# Substitutions in a minibinder against a bacterial PIN domain-containing protein

The target is a bacterial PIN domain-containing protein.

Target sequence: MKSKSQRIILDTNLWISFLISKNYAQLDEIIFERKCTLIFSEELLNEFLEVIKRPKLRRFFSQEDTENLIETIEEYAEFIDVSSNVEICRDEKDNFLLSLSKDSNADFLLTGDQDLLVLEKFEKTNILKISQFLATQ

Starting binder: SLREFAESILEEAGGNAAEGGYALLNAYLELADEIDEEDEDEAARRFRQAIDLFNEIVEEQQQ

Modelled complex:
Amino acid sequence: MKSKSQRIILDTNLWISFLISKNYAQLDEIIFERKCTLIFSEELLNEFLEVIKRPKLRRFFSQEDTENLIETIEEYAEFIDVSSNVEICRDEKDNFLLSLSKDSNADFLLTGDQDLLVLEKFEKTNILKISQFLATQ
Amino acid sequence: SLREFAESILEEAGGNAAEGGYALLNAYLELADEIDEEDEDEAARRFRQAIDLFNEIVEEQQQ
Repeated sequence: MKSKSQRIILDTNLWISFLISKNYAQLDEIIFERKCTLIFSEELLNEFLEVIKRPKLRRFFSQEDTENLIETIEEYAEFIDVSSNVEICRDEKDNFLLSLSKDSNADFLLTGDQDLLVLEKFEKTNILKISQFLATQ
Repeated sequence: SLREFAESILEEAGGNAAEGGYALLNAYLELADEIDEEDEDEAARRFRQAIDLFNEIVEEQQQ
């Protein structure tokens, strides 16, 4: 029997990049091979939806791929009500991710944002790139 | 060339398709903010071409 599932936050840019690259192998590994629990919130989902609905960008994202990705998020993600108000970073979006990490007891926050990466760890949460996370067993 | 651009994006991302895809999007958004509306359709066409080339490069690396 497996021990506790790892609790993973993926930042918005990673979710969008799956749509752009049309390569879901890394997401599939996290969900199905490693059986991680994805952590989301309504605010994070709304940020993702706002980006993909921008007029300049809409035609680059397949409606079918977008709908499938949203279904995957709704099926495999645990949605957290965020009440913390972390104020470590200059960017409010980064502070929200740290607040989500705290309130969800996230094990990992996967991001490419240098302002978050420089922290390396916030409370219980390790902050690293998706490539670094997947390089571990 | 556009292919060389797509290759450099993936190389900067260490061969990671997800990290490269977002970098490609950000490059397009920065370019689109700097150009006239008349040129936006051309920028969008070039971005589509860059996405297609990027995906070809990623697929080639997974053979």

All structures and binding outcomes here are computed predictions, not laboratory measurements.

## 1. Glu30→Arg and Glu40→Leu

With Glu30→Arg and Glu40→Leu, predicted affinity increases greatly over the starting binder. On helix 3, Glu40 lies against only the target's Lys56, whereas Leu40 also reaches Pro55 and Arg59, whose hydrocarbon portions plausibly suit leucine. Position 30, on helix 2, makes no lasting contact either way. This candidate becomes the template, the design that further substitutions modify and are compared with.

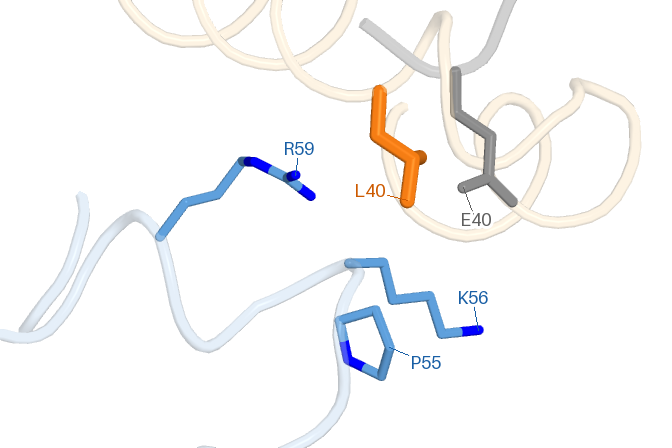
Glu40→Leu, with the old side chain gray, the new one orange, and target Pro55, Lys56 and Arg59 blue. Throughout, dashed lines are the polar contacts of just the one model drawn; a bond that most other predictions lack is treated as absent in the text.

## 2. Glu19→Asp and Asn26→Glu

Glu19→Asp and Asn26→Glu, both on helix 2, are predicted to strengthen binding. The shorter Asp19 loses target Ile130 but still touches Lys129 and hydrogen-bonds to Ser131, while position 26 stays peripheral. The binder's Tyr22 gains contacts with target Asp11 and Asp113, suggesting a better-seated helix. Both substitutions enter the template.

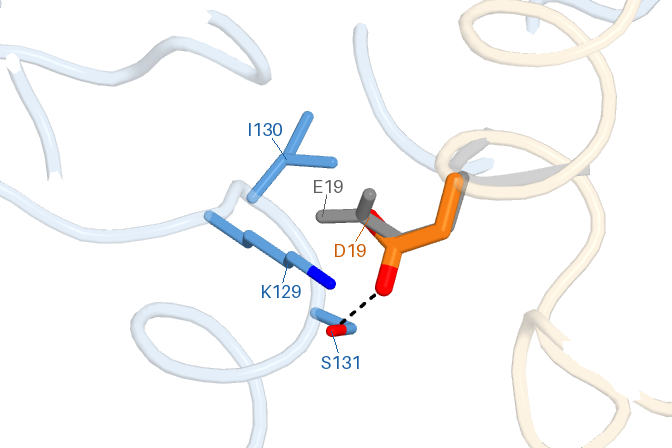
Glu19→Asp beside target Lys129, Ile130 and Ser131.

## 3. Asp19→Ala and Leu25→Ile

The candidate with Asp19→Ala and Leu25→Ile is far less likely to bind, by the model, and has no reliable placement. Alanine cannot reproduce the side-chain hydrogen bond to target Ser131. On helix 2, β-branched isoleucine may fit poorly where Leu25 meets target Asn13, Ile16 and Ser17.

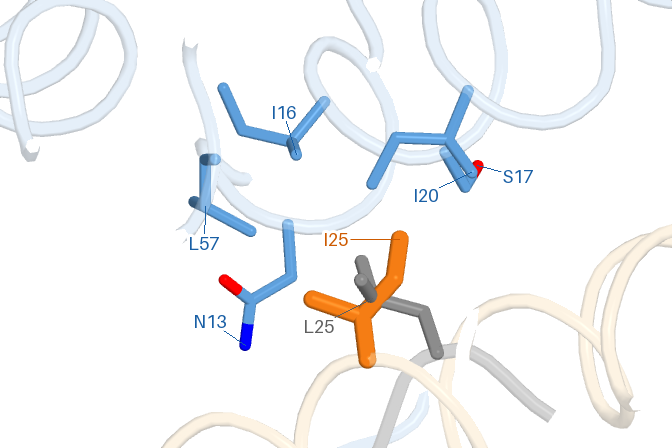
Leu25→Ile near target Asn13, Ile16 and Ser17.

## 4. Asp19→Trp and Tyr22→Gln

Predicted affinity decreases sharply with Asp19→Trp and Tyr22→Gln, and the binding geometry becomes uncertain. In the template, Tyr22 rests against target Asn13 and Leu14 and hydrogen-bonds to Asp11 and the backbone of Gly112 and Asp113. Glutamine probably cannot do both jobs, while tryptophan puts bulk in a small polar residue's place.

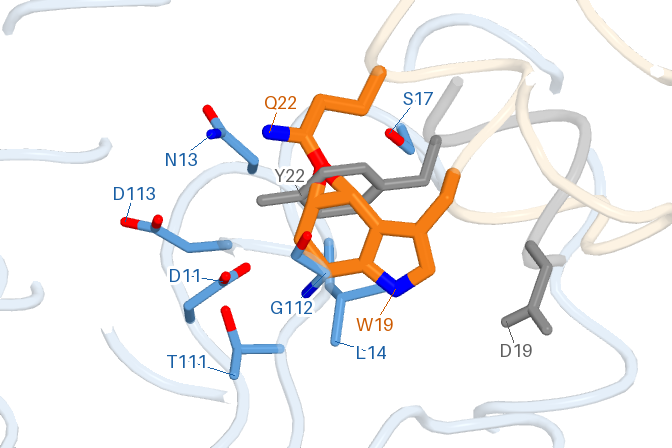
Tyr22→Gln and Asp19→Trp with target Asp11, Asn13, Leu14, Gly112 and Asp113.

## 5. Glu26→Ala and Asn55→Arg

Carrying Glu26→Ala and Asn55→Arg, the binder is predicted to bind worse. Ala26 loses a glancing contact with target Gly112, and Arg55, on helix 3, keeps the hydrogen bond to the target's Ser21 backbone. These contacts do not explain the decline.

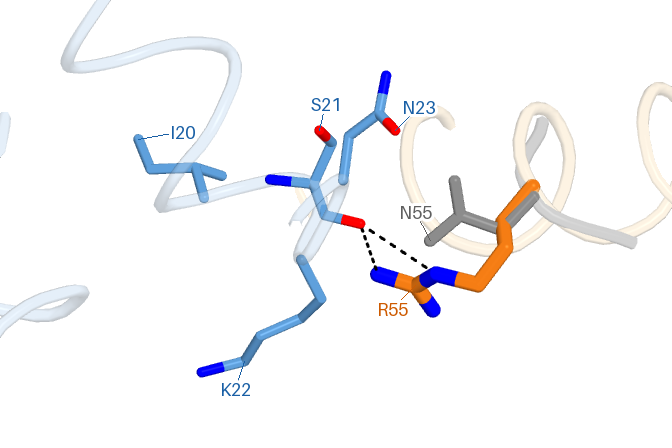
Asn55→Arg near target Ile20, Ser21, Lys22 and Asn23.

## 6. Leu29→Tyr and Asp33→Val

Leu29→Tyr and Asp33→Val, on helix 2, are predicted to weaken binding greatly. No dependable complex emerges. Valine cannot form Asp33's salt bridge with target Lys56, and tyrosine may be too large for Leu29's place against target Lys56 and Leu57.

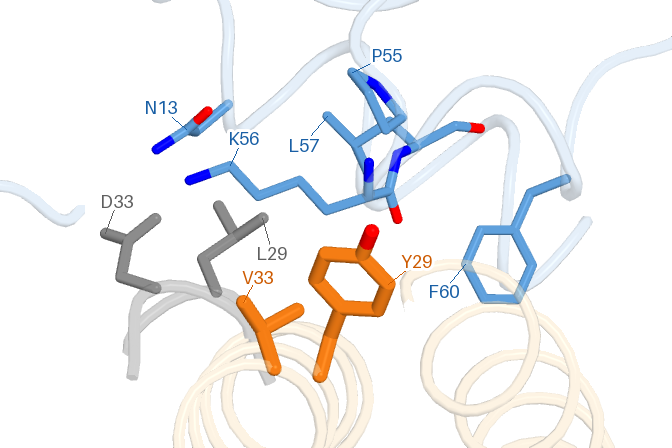
Leu29→Tyr and Asp33→Val overlaid on the template's pose, near target Lys56 and Leu57.

## 7. Tyr28→Phe and Leu40→Asp

After Tyr28→Phe and Leu40→Asp, predicted affinity decreases steeply. Phe28, on helix 2, still meets target Phe60 but lacks the hydroxyl that bonds to the Lys56 backbone. Asp40 gains a salt bridge with target Lys56 and loses Pro55. The new charge pair apparently cannot offset these losses.

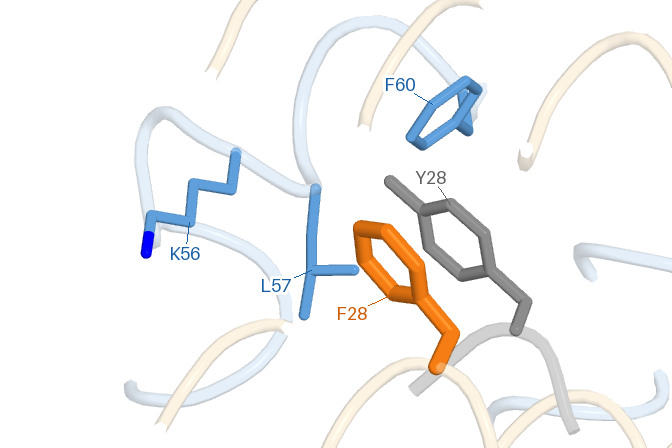
Tyr28→Phe beside target Lys56, Leu57 and Phe60.

## 8. Gly21→Gln and Gln61→Ala

The candidate with Gly21→Gln and Gln61→Ala is predicted to bind better. On helix 2, Gly21 only grazes target Ser17, whereas glutamine lies against Ser17 and Ser21 and hydrogen-bonds to the latter. Position 61, on helix 3, has no stable contact, so Gln21 is the likelier contributor, though it is not tested alone. Both substitutions join the template.

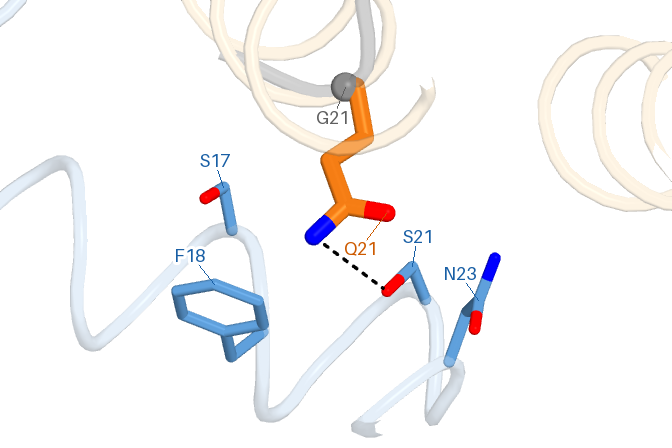
Gly21→Gln near target Ser17, Phe18, Ser21 and Asn23.

## 9. Asp19→Asn and Leu40→Asp

By the model, Asp19→Asn and Leu40→Asp make binding much less likely, leaving the binder's position unresolved. Asparagine keeps aspartate's size but removes the negative charge beside target Lys129. Asp40 again replaces a nonpolar contact with target Pro55, and either change could be responsible.

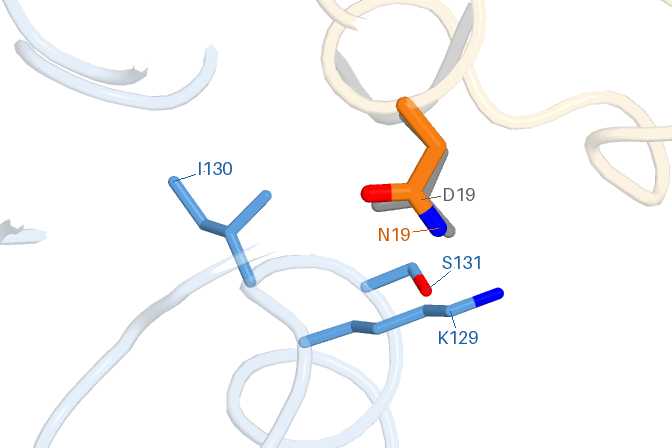
Asp19→Asn overlaid on the template's pose, with target Lys129, Ile130 and Ser131.

## 10. Tyr22→Val and Leu40→Tyr

Tyr22→Val with Leu40→Tyr brings a large decrease in predicted affinity. Val22 touches only target Leu14, and all of the tyrosine's hydrogen bonds disappear. Tyr40 retains leucine's target partners, Pro55 and Lys56, which points toward position 22 as the main cost.

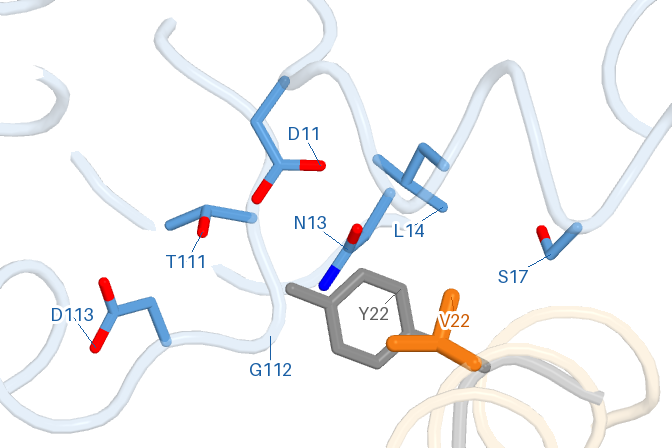
Tyr22→Val among target Asp11, Asn13, Leu14, Gly112 and Asp113.

## 11. Gln21→Arg and Phe47→Gly

Together, Gln21→Arg and Phe47→Gly are predicted to weaken binding severely. Arg21 reaches target Asn23 but no longer hydrogen-bonds to Ser21. Glycine removes the ring that covers target Ile20 and Phe60, and its flexibility may also destabilize helix 3.

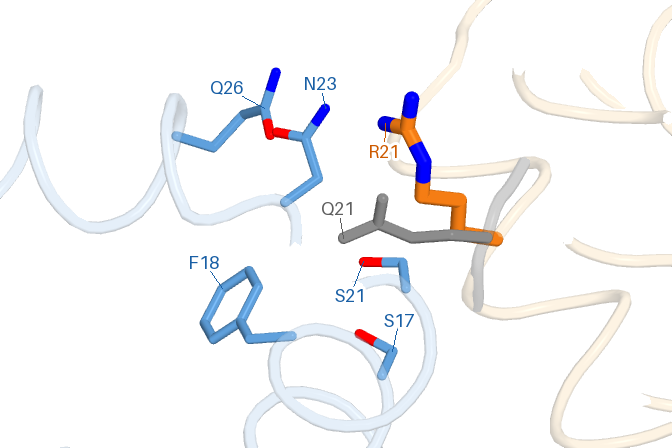
Gln21→Arg near target Ser17, Ser21 and Asn23.

## 12. Asp19→Thr and Tyr28→Glu

With Asp19→Thr and Tyr28→Glu, the binder is predicted to bind far worse and cannot be placed reliably. Threonine removes the charge near target Lys129, and glutamate is probably a poor replacement for an aromatic ring against target Phe60.

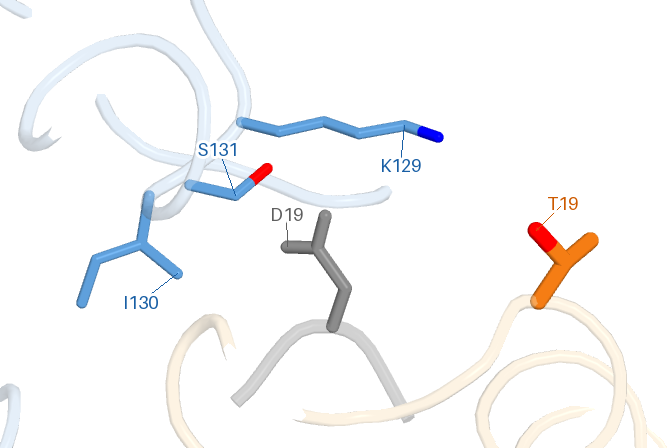
Asp19→Thr overlaid on the template's pose, beside target Lys129, Ile130 and Ser131.

## 13. Leu25→Arg and Leu29→Gln

Leu25→Arg and Leu29→Gln leave the candidate much less likely to bind, by the model, with no trustworthy orientation. The template's leucines contact target Ile16 and Leu57, respectively. Burying charged or polar groups against these nonpolar residues is probably costly.

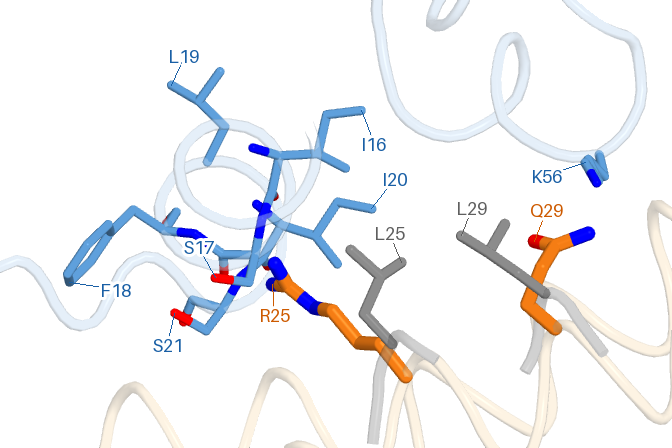
Leu25→Arg and Leu29→Gln overlaid on the template's pose, near target Ile16, Ser17 and Lys56.

## 14. Gln21→Gly and Arg48→Glu

Predicted affinity decreases greatly with Gln21→Gly and Arg48→Glu. Restoring glycine removes the hydrogen bond to target Ser21. On helix 3, Glu48 trades arginine's hydrogen bond to the target's Ile20 backbone for a salt bridge with Arg59, which appears insufficient to compensate.

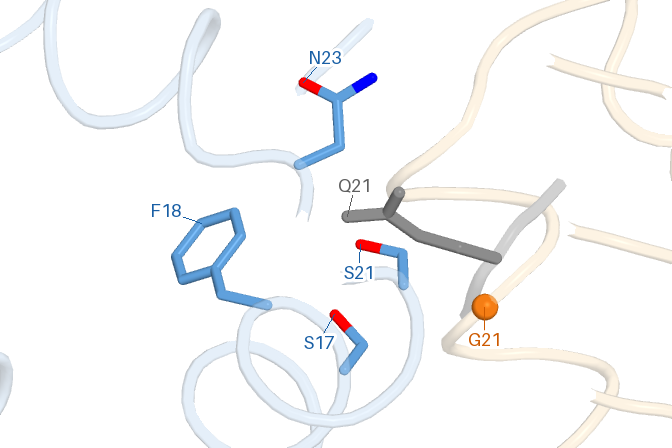
Gln21→Gly beside target Ser17, Phe18, Ser21 and Asn23.

## 15. Asp19→Glu and Tyr22→Glu

The combination of Asp19→Glu and Tyr22→Glu is predicted to bind much worse, and its docking is uncertain. Earlier designs accommodate Glu19, so Glu22 is the likelier cause. It removes the ring and could bring a negative charge near target Asp11 and Asp113.

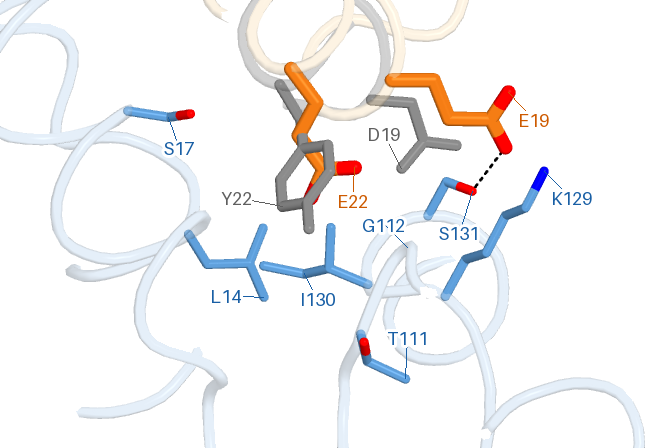
Tyr22→Glu and Asp19→Glu with target Leu14, Gly112, Lys129 and Ser131.

## 16. Asn16→Tyr and Ala18→Trp

Asn16→Tyr and Ala18→Trp are predicted to weaken binding sharply. Position 16, in the loop before helix 2, touches target Ser131 either way. Trp18 reaches target Leu134 and still bonds to Gln26, but loses alanine's contacts with Phe18 and Ile130, suggesting a site too tight for it.

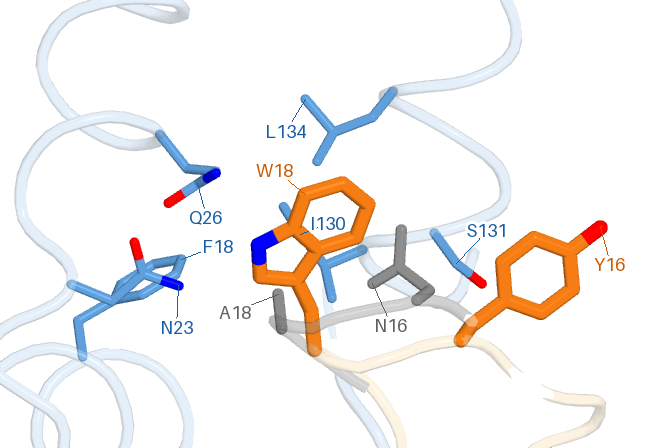
Ala18→Trp and Asn16→Tyr near target Phe18, Gln26, Ile130, Ser131 and Leu134.

## 17. Asn16→Tyr and Phe47→Leu

When Asn16→Tyr accompanies Phe47→Leu, predicted affinity decreases steeply. The smaller Leu47 keeps target Phe60 but loses Ile20, which the binder's Ile51 now touches. Tyr16 still meets target Ser131, yet it appears in both this candidate and the previous one and may share responsibility.

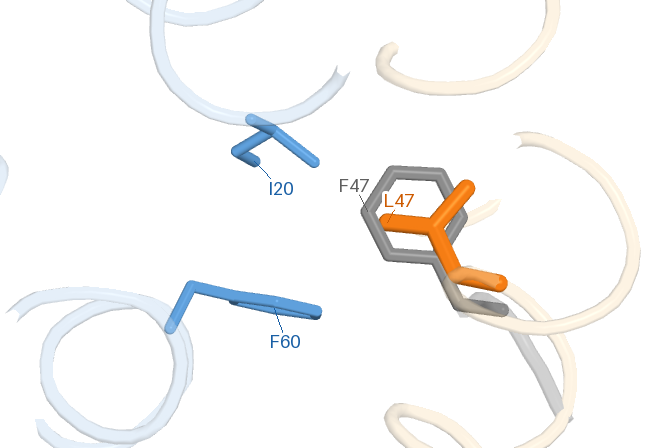
Phe47→Leu beside target Ile20 and Phe60.

## 18. Ala17→Tyr and Leu40→Tyr

The candidate with Ala17→Tyr and Leu40→Tyr is predicted to bind far worse. Tyr17, at the start of helix 2, rests on target Asn23, which alanine only brushes, and Tyr40 keeps target Pro55 and Lys56. The contacts offer no clear explanation.

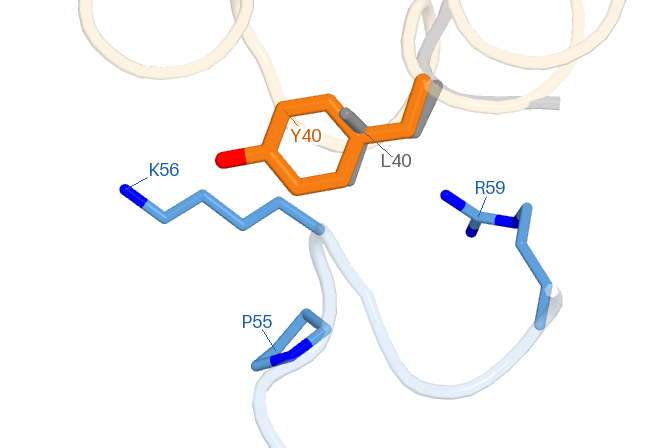
Leu40→Tyr near target Pro55, Lys56 and Arg59.

## The final design and what the predictions favor

Candidate 8 is the best overall, with a confidently modelled interface and much higher predicted affinity than the starting binder. It carries Glu19→Asp, Gly21→Gln, Asn26→Glu, Glu30→Arg, Glu40→Leu and Gln61→Ala.

Final binder: SLREFAESILEEAGGNAADGQYALLEAYLRLADEIDEEDLDEAARRFRQAIDLFNEIVEEAQQ

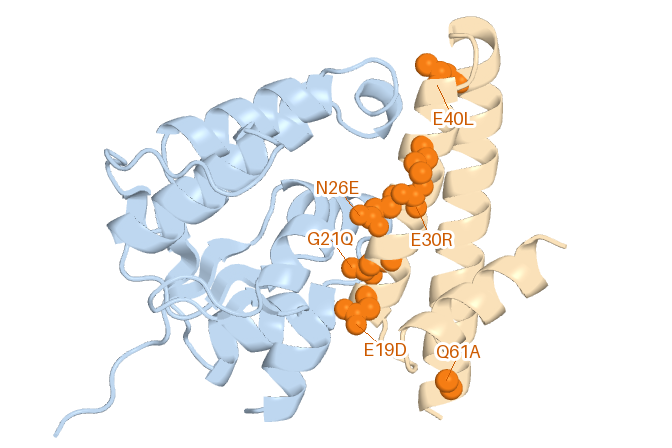
The final complex, with the target pale blue, the binder pale orange, and side chains that differ from the start as orange spheres.

Because substitutions come in pairs, preferences at single positions are inferences. Early in helix 2, the predictions favor a small Ala18, a short acidic Asp19 beside target Lys129 and Ser131, and Gln21 bonding to target Ser21. Tyr22 combines ring packing with hydrogen bonds to target Asp11, Gly112 and Asp113.

Across the target surface formed by Ile16, Ile20 and Pro55 to Phe60, they favor leucines at binder positions 25, 29 and 40 and the aromatic Tyr28 and Phe47. The binder's Tyr28 and Arg48 also bond to the target backbone, and its Asp33 pairs with target Lys56.

The predictions disfavor shrinking the interface's aromatic residues, making its leucines polar, adding bulk at positions 18 or 40, and exchanging packing or backbone hydrogen bonds for new salt bridges.